Mutating a nanobody against SdhE

The target is the FAD assembly factor SdhE from Anaplasmataceae.

Target sequence: MNELLVKRKKLLYRSLHRGCKEMDIILGNFASHYIHLLSSEDIDKYETIVSTNDHQLYKYIIGQDPIPQYLDNSIMKNIISFNESLVRSKLLA

Starting nanobody: QLQLVESGGGLVQAGGSMRLSCAASRNVFGYVFGWHRQAPGKQRELVAKIGSRTTEYADSVKGRFTISRDNTKNTVYLQMNSLKVEDTAVYYCAAVSLISEDPYWGQGTQVTVSS

Predicted complex (target, then binder):
Amino acid sequence: MNELLVKRKKLLYRSLHRGCKEMDIILGNFASHYIHLLSSEDIDKYETIVSTNDHQLYKYIIGQDPIPQYLDNSIMKNIISFNESLVRSKLLA
Amino acid sequence: QLQLVESGGGLVQAGGSMRLSCAASRNVFGYVFGWHRQAPGKQRELVAKIGSRTTEYADSVKGRFTISRDNTKNTVYLQMNSLKVEDTAVYYCAAVSLISEDPYWGQGTQVTVSS
């Protein structure tokens, strides 16, 4: 239990400190909103995603490259939807 | 810099169809696109928008208009069917990315629907 809380804090830090603007925004905001809501199983999925190179990860998220099987999970789908929501909010109805 | 050029507008009779194109100057991955229109004396309104996975339409055009994208051609389309006189407007293509401060806009293309 204590170890899970420490892991969440470390992942939040890693999410906020990415190598490019897009990934800072996507992962930083996603983790800030959701990291405390993720189950231990979901945290493991998220850690795998966060450990991926930013250049490659961004291409997966925006659909430029196909998502490899080991990243094709419910958390990745949530991140993709979250990014879509962030971008769509900039184009007002 | 992303440049957008609309084409395909013109004169059409009510009940007719027309397809607008929006050509982008570079690849469009990571962008959300919108078609907006502005009729004389009215404010510009969003007609349809398309992201990588989703589409959304104004109520006034649902069932008549279809937005689509071809990322290999860097082009977004608006298929307009069952056109009405009230669809008469200048149609603008707009695009945003996650890091855009403001939308990129095209020059607009006139659509005129005659009764």

Every structure and outcome here is a computed prediction, unverified by measurement.

Trial 1 puts tyrosine in place of Ser97, a CDR3 residue that grazes target Val87 and Lys90. The model says this strengthens the interface, and the variant becomes the incumbent, the design to build on and beat. Tyr97 makes a backbone hydrogen bond with target Asn83, while binder Gly30 and His36 gain hydrogen bonds, so the benefit may come from reseating the nanobody.

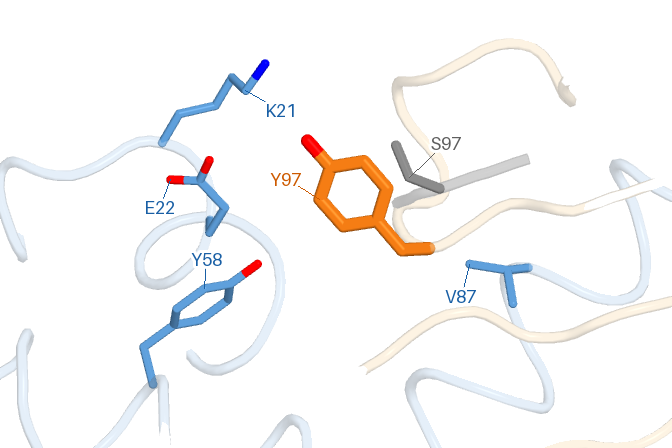
Tyrosine (orange) in place of Ser97 (gray), with target Lys21, Glu22, Tyr58 and Val87 (blue). Each close-up shows one of several predicted models, with close polar atoms joined by dashes; the text counts only contacts that most of the models share.

Trial 2 puts arginine in place of Glu56 in CDR2 and alanine in place of Asp102 in CDR3. These acids form salt bridges with target Arg88 and Lys90, respectively. After the mutations, predicted affinity is far lower. No reliable pose emerges, plausibly because both bridges vanish and one positive charge now faces another.

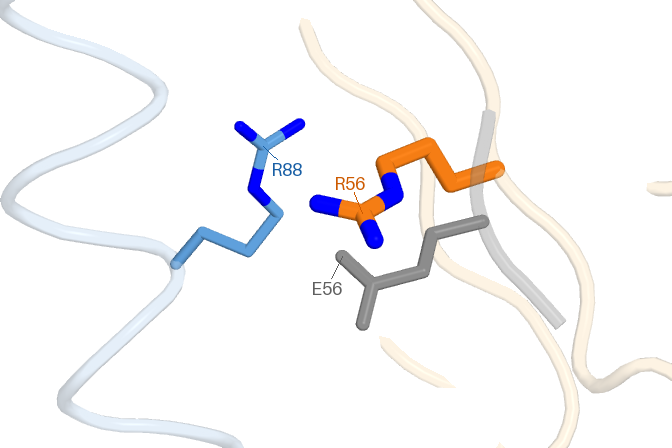
Arginine in place of Glu56, with target Arg88.

Trial 3 tests valine in place of Phe29, which rests on target Ile62, Gly63 and Gln64 from CDR1. Against the incumbent, this variant loses heavily on predicted affinity. Valine gives up Gly63, and binder Gly30 loses its backbone bond to target Ile62. Branching close to the backbone may distort the loop.

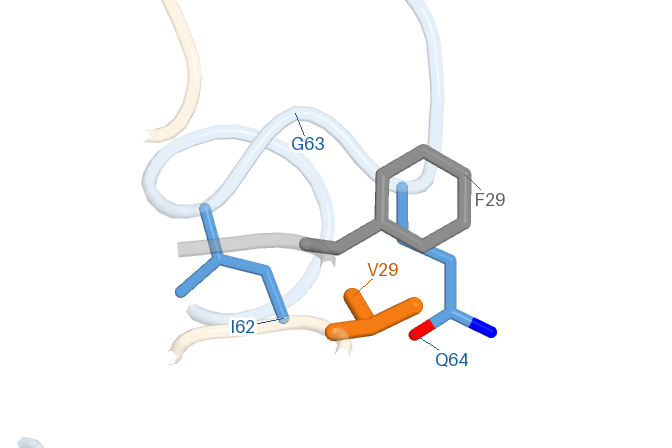
Valine in place of Phe29, with target Ile62, Gly63 and Gln64.

Trial 4 puts aspartate in place of both Tyr97, backbone-bonded to target Asn83, and Glu101, paired with target Lys21. Our model estimates that binding hardly changes, and the incumbent stays. Asp97 only brushes target Val87, while Asp101 pairs with target Lys90. New contacts from binder Thr54 may offset packing lost by binder Leu98.

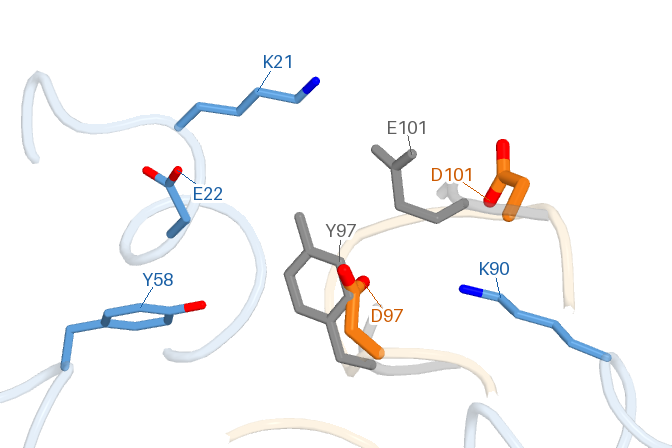
Aspartates in place of Tyr97 and Glu101, with target Lys21, Glu22, Tyr58 and Lys90.

Trial 5 evaluates threonine in place of Ile99, which lies against target Leu86 and Lys90, and glycine in place of Ser100, which skims target Ile25. The result is a tighter predicted binder, and both mutations join Tyr97 in the incumbent. Thr99 settles against target Glu22, Ile25 and Ile26, taking over the first two from binder Leu98, and Gly100 bonds through its backbone to target Lys90. Glycine's flexibility may let CDR3 rearrange, though neither mutation is tested alone.

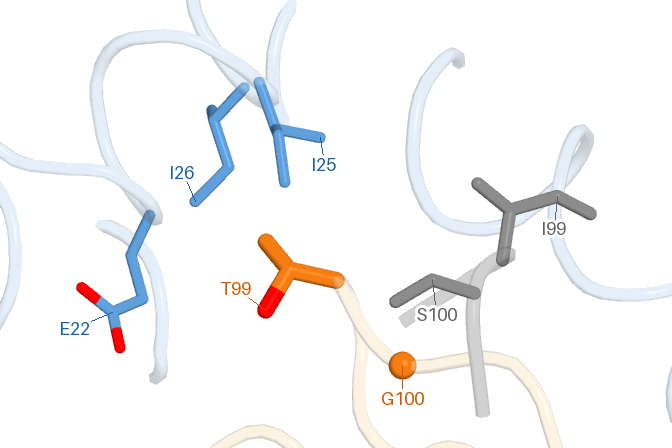
Threonine and glycine in place of Ile99 and Ser100, with the old binder overlaid on the new pose beside target Glu22, Ile25 and Ile26.

Trial 6 puts serine in place of Gly30, which grazes target Ile62, and aspartate in place of Glu101, now paired with target Lys90. The model says this greatly weakens the interface. Ser30 hydrogen-bonds to target Tyr58, but the shorter Asp101 loses the salt bridge. That loss or crowding in CDR1 could be responsible.

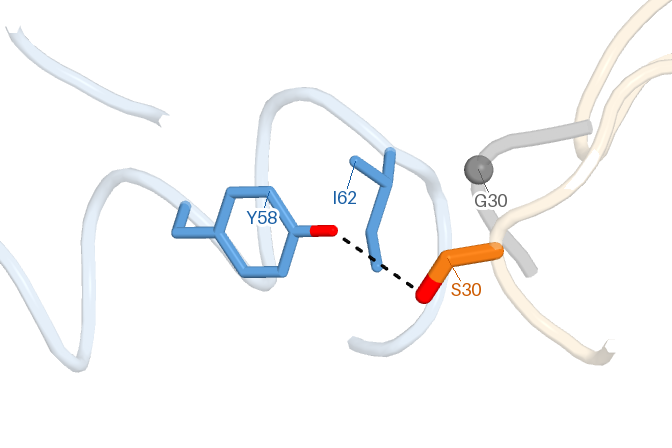
Serine in place of Gly30, with target Tyr58 and Ile62.

Trial 7 tests aspartate in place of Leu98, which nestles against target Ile26, Asn83 and Glu84. After this mutation, modelled affinity is much lower. The model finds no convincing pose, probably because a charge is costly to bury in a partly hydrophobic site beside a glutamate.

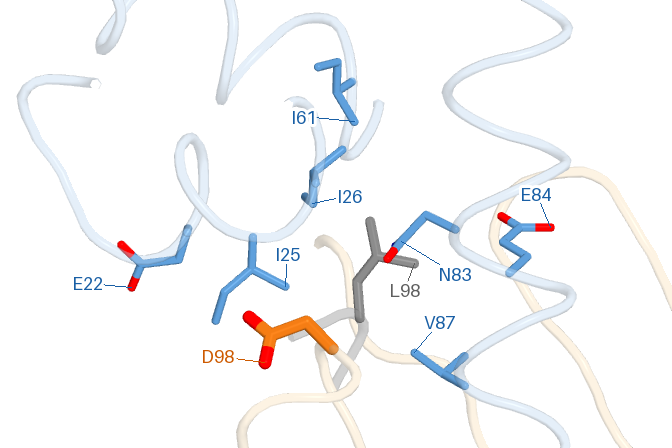
Aspartate in place of Leu98, with target residues including Ile26, Asn83 and Glu84.

Trial 8 puts isoleucine in place of Thr55, a CDR2 residue without lasting target contact. The variant roughly ties the incumbent on predicted affinity and is set aside. Isoleucine makes no steady contact either, which likely explains the tolerance.

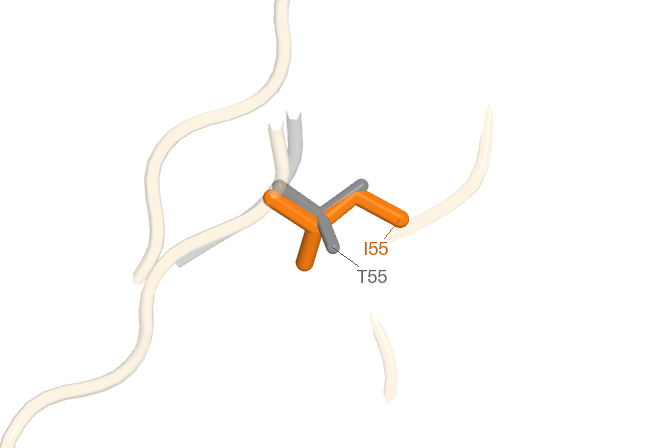
Isoleucine in place of Thr55, with no target residue close enough to draw.

Trial 9 puts histidine in place of Gly51 and asparagine in place of Ser52. In CDR2, the glycine brushes target Glu84, while the serine holds it through backbone and side-chain hydrogen bonds. Our model estimates sharply diminished binding. The pose becomes uncertain, suggesting that larger side chains disrupt the close fit around that glutamate.

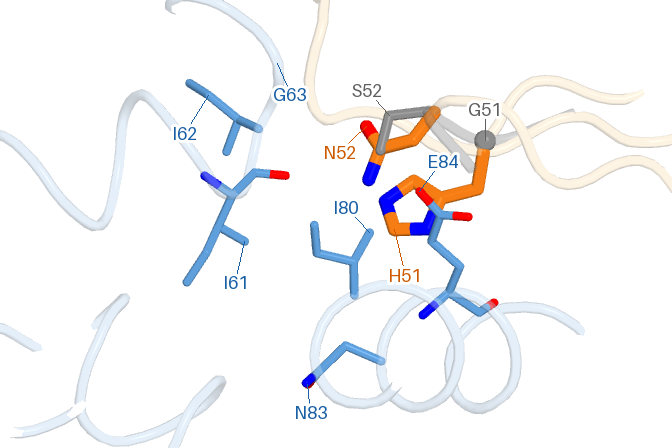
Histidine and asparagine in place of Gly51 and Ser52, overlaid on the earlier pose near target Ile80, Asn83 and Glu84.

Trial 10 evaluates asparagine in place of Phe29, whose ring covers target Ile62, Gly63 and Gln64. The result is predicted to bind about as tightly as the incumbent, which stays. Asn29 keeps only the Ile62 contact. The ring therefore seems dispensable, and lost packing alone cannot explain the valine result.

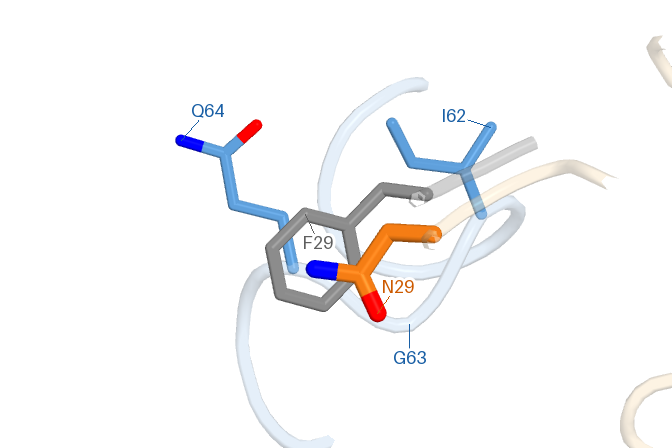
Asparagine in place of Phe29, with target Ile62, Gly63 and Gln64.

Trial 11 tests tryptophan in place of Gly30, in glancing contact with target Ile62. The model says this severely weakens the interface. No dependable pose remains, so the loop probably needs either the space or the backbone freedom that glycine provides.

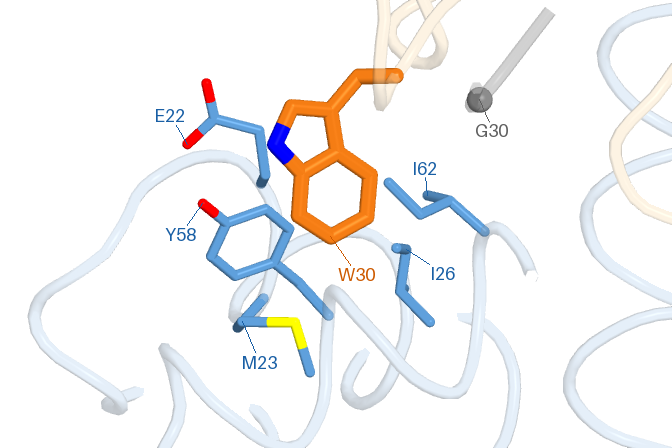
Tryptophan in place of Gly30, with target residues including Ile26, Tyr58 and Ile62.

Trial 12 puts methionine in place of Gly30 and isoleucine in place of Phe33, CDR1 residues that lightly touch target Ile62 and Leu91, respectively. After these mutations, predicted affinity is far lower. The nanobody cannot be placed reliably. Crowding at position 30 would fit the earlier trials, although replacing Phe33 may also matter.

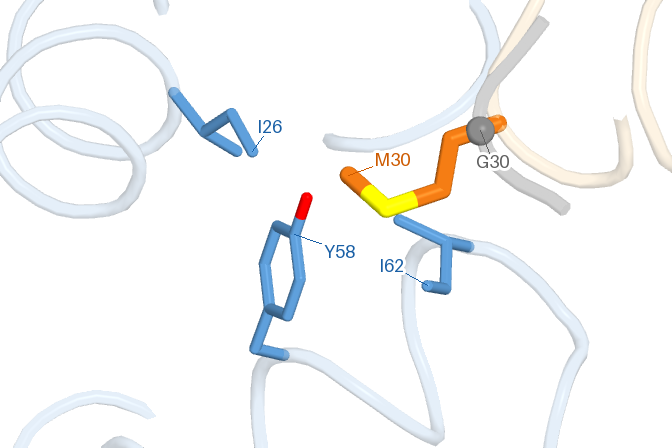
Methionine in place of Gly30, overlaid on the earlier pose with target Ile26, Tyr58 and Ile62.

Trial 13 tests phenylalanine in place of Tyr97, which now hydrogen-bonds to target Tyr58. Against the incumbent, this variant loses on predicted affinity. Phe97 lies against target Glu22, Ile26, Tyr58 and Ile62 and makes a backbone bond with Asn83, but binder Leu46 and Arg53 lose packing. Without its hydroxyl, the ring may settle differently at the expense of contacts elsewhere.

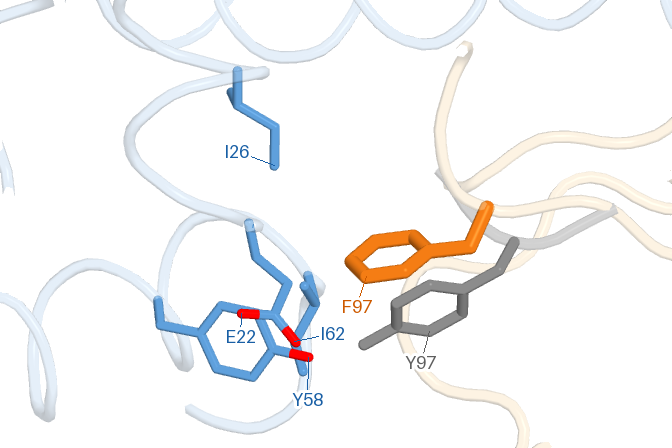
Phenylalanine in place of Tyr97, with target Glu22, Ile26, Tyr58 and Ile62.

Trial 14 puts asparagine in place of Gly34 in CDR1 and arginine in place of Gly51 in CDR2. These glycines just reach target Leu91 and Glu84, respectively. Our model estimates greatly diminished binding. It offers no trustworthy pose, perhaps because the added bulk holds the target's helix away.

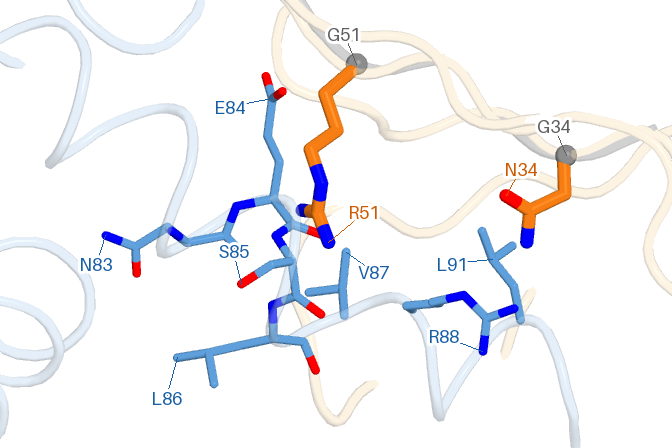
Asparagine and arginine in place of Gly34 and Gly51, overlaid on the earlier pose near target Glu84, Val87, Arg88 and Leu91.

Trial 15 evaluates lysine in place of Leu98, seated against target Ile26, Asn83 and Glu84. The result is a far looser predicted binder than the incumbent. Its pose is unresolved. Since both charges fare badly here, the site appears to need a nonpolar side chain.

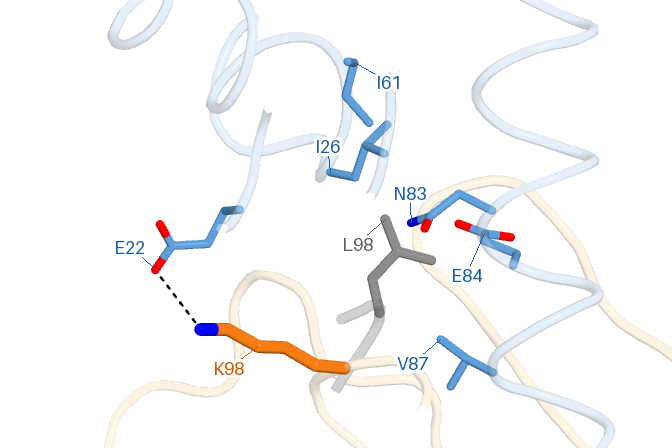
Lysine in place of Leu98, with target residues including Ile26, Asn83 and Glu84.

Trial 16 puts tyrosine in place of Phe29, resting on target Ile62, Gly63 and Gln64, and serine in place of Tyr97, bonded to target Tyr58. The model says the interface remains about as strong, and the incumbent stays. Tyr29 keeps the ring's contacts, while Ser97 only grazes target Val87. Tyr97 may matter less in the rearranged CDR3, or Tyr29 may compensate; the contacts do not settle it.

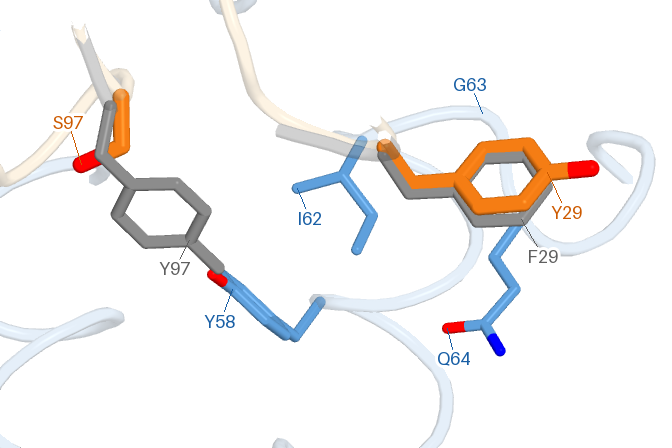
Tyrosine and serine in place of Phe29 and Tyr97, with target Tyr58, Ile62, Gly63 and Gln64.

Trial 17 puts isoleucine in place of Thr99, which contacts target Glu22, Ile25 and Ile26, and glutamate in place of Gly100, backbone-bonded to target Lys90. After these mutations, predicted affinity is lower. The same contacts persist, so they do not explain the decline; lost loop flexibility is one possibility.

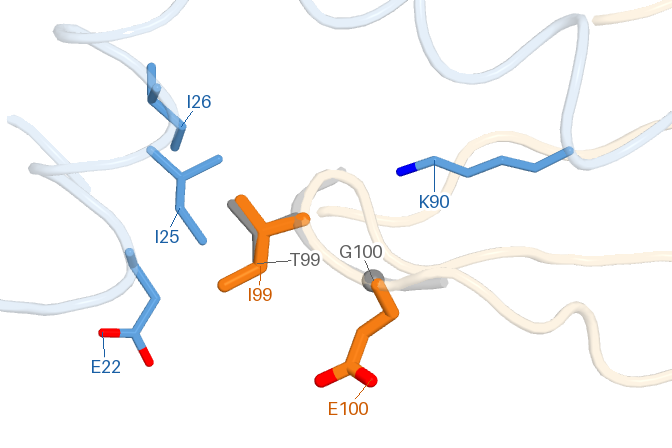
Isoleucine and glutamate in place of Thr99 and Gly100, with target Glu22, Ile25, Ile26 and Lys90.

The best design is the incumbent from trial 5, with tyrosine in place of Ser97, threonine in place of Ile99 and glycine in place of Ser100. It is predicted to bind far better than the starting nanobody, and its interface is modelled with confidence.

Final sequence: QLQLVESGGGLVQAGGSMRLSCAASRNVFGYVFGWHRQAPGKQRELVAKIGSRTTEYADSVKGRFTISRDNTKNTVYLQMNSLKVEDTAVYYCAAVYLTGEDPYWGQGTQVTVSS

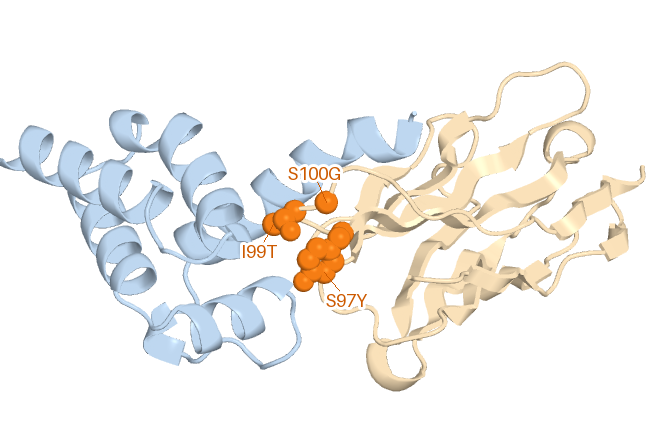
The final complex, with the target pale blue, the binder pale orange and the mutated side chains as orange spheres.

Against SdhE, the predictions favor a CDR3 with nonpolar Leu98 beside target Ile26, Asn83 and Glu84, followed by Thr99 and flexible Gly100, which reach target Glu22, Ile25, Ile26 and Lys90. Tyrosine beats phenylalanine at binder position 97, although serine and aspartate tie with it when accompanied by other mutations. The favored binder also engages the target's charges: its Ser52 and Thr54 hydrogen-bond to target Glu84, and its acidic Glu56 and Glu101 pair with target Arg88 and Lys90. Binder Val32, His36, Leu46 and Val96 add packing along the same helix.

The predictions argue against charge at binder position 98, valine at 29, and removing the acids that face the target's basic residues. They also favor keeping glycine at 30 and, on evidence from paired mutations only, at 34 and 51. There is more freedom at 55, which accepts isoleucine, and at 29, which accepts an aromatic ring or asparagine.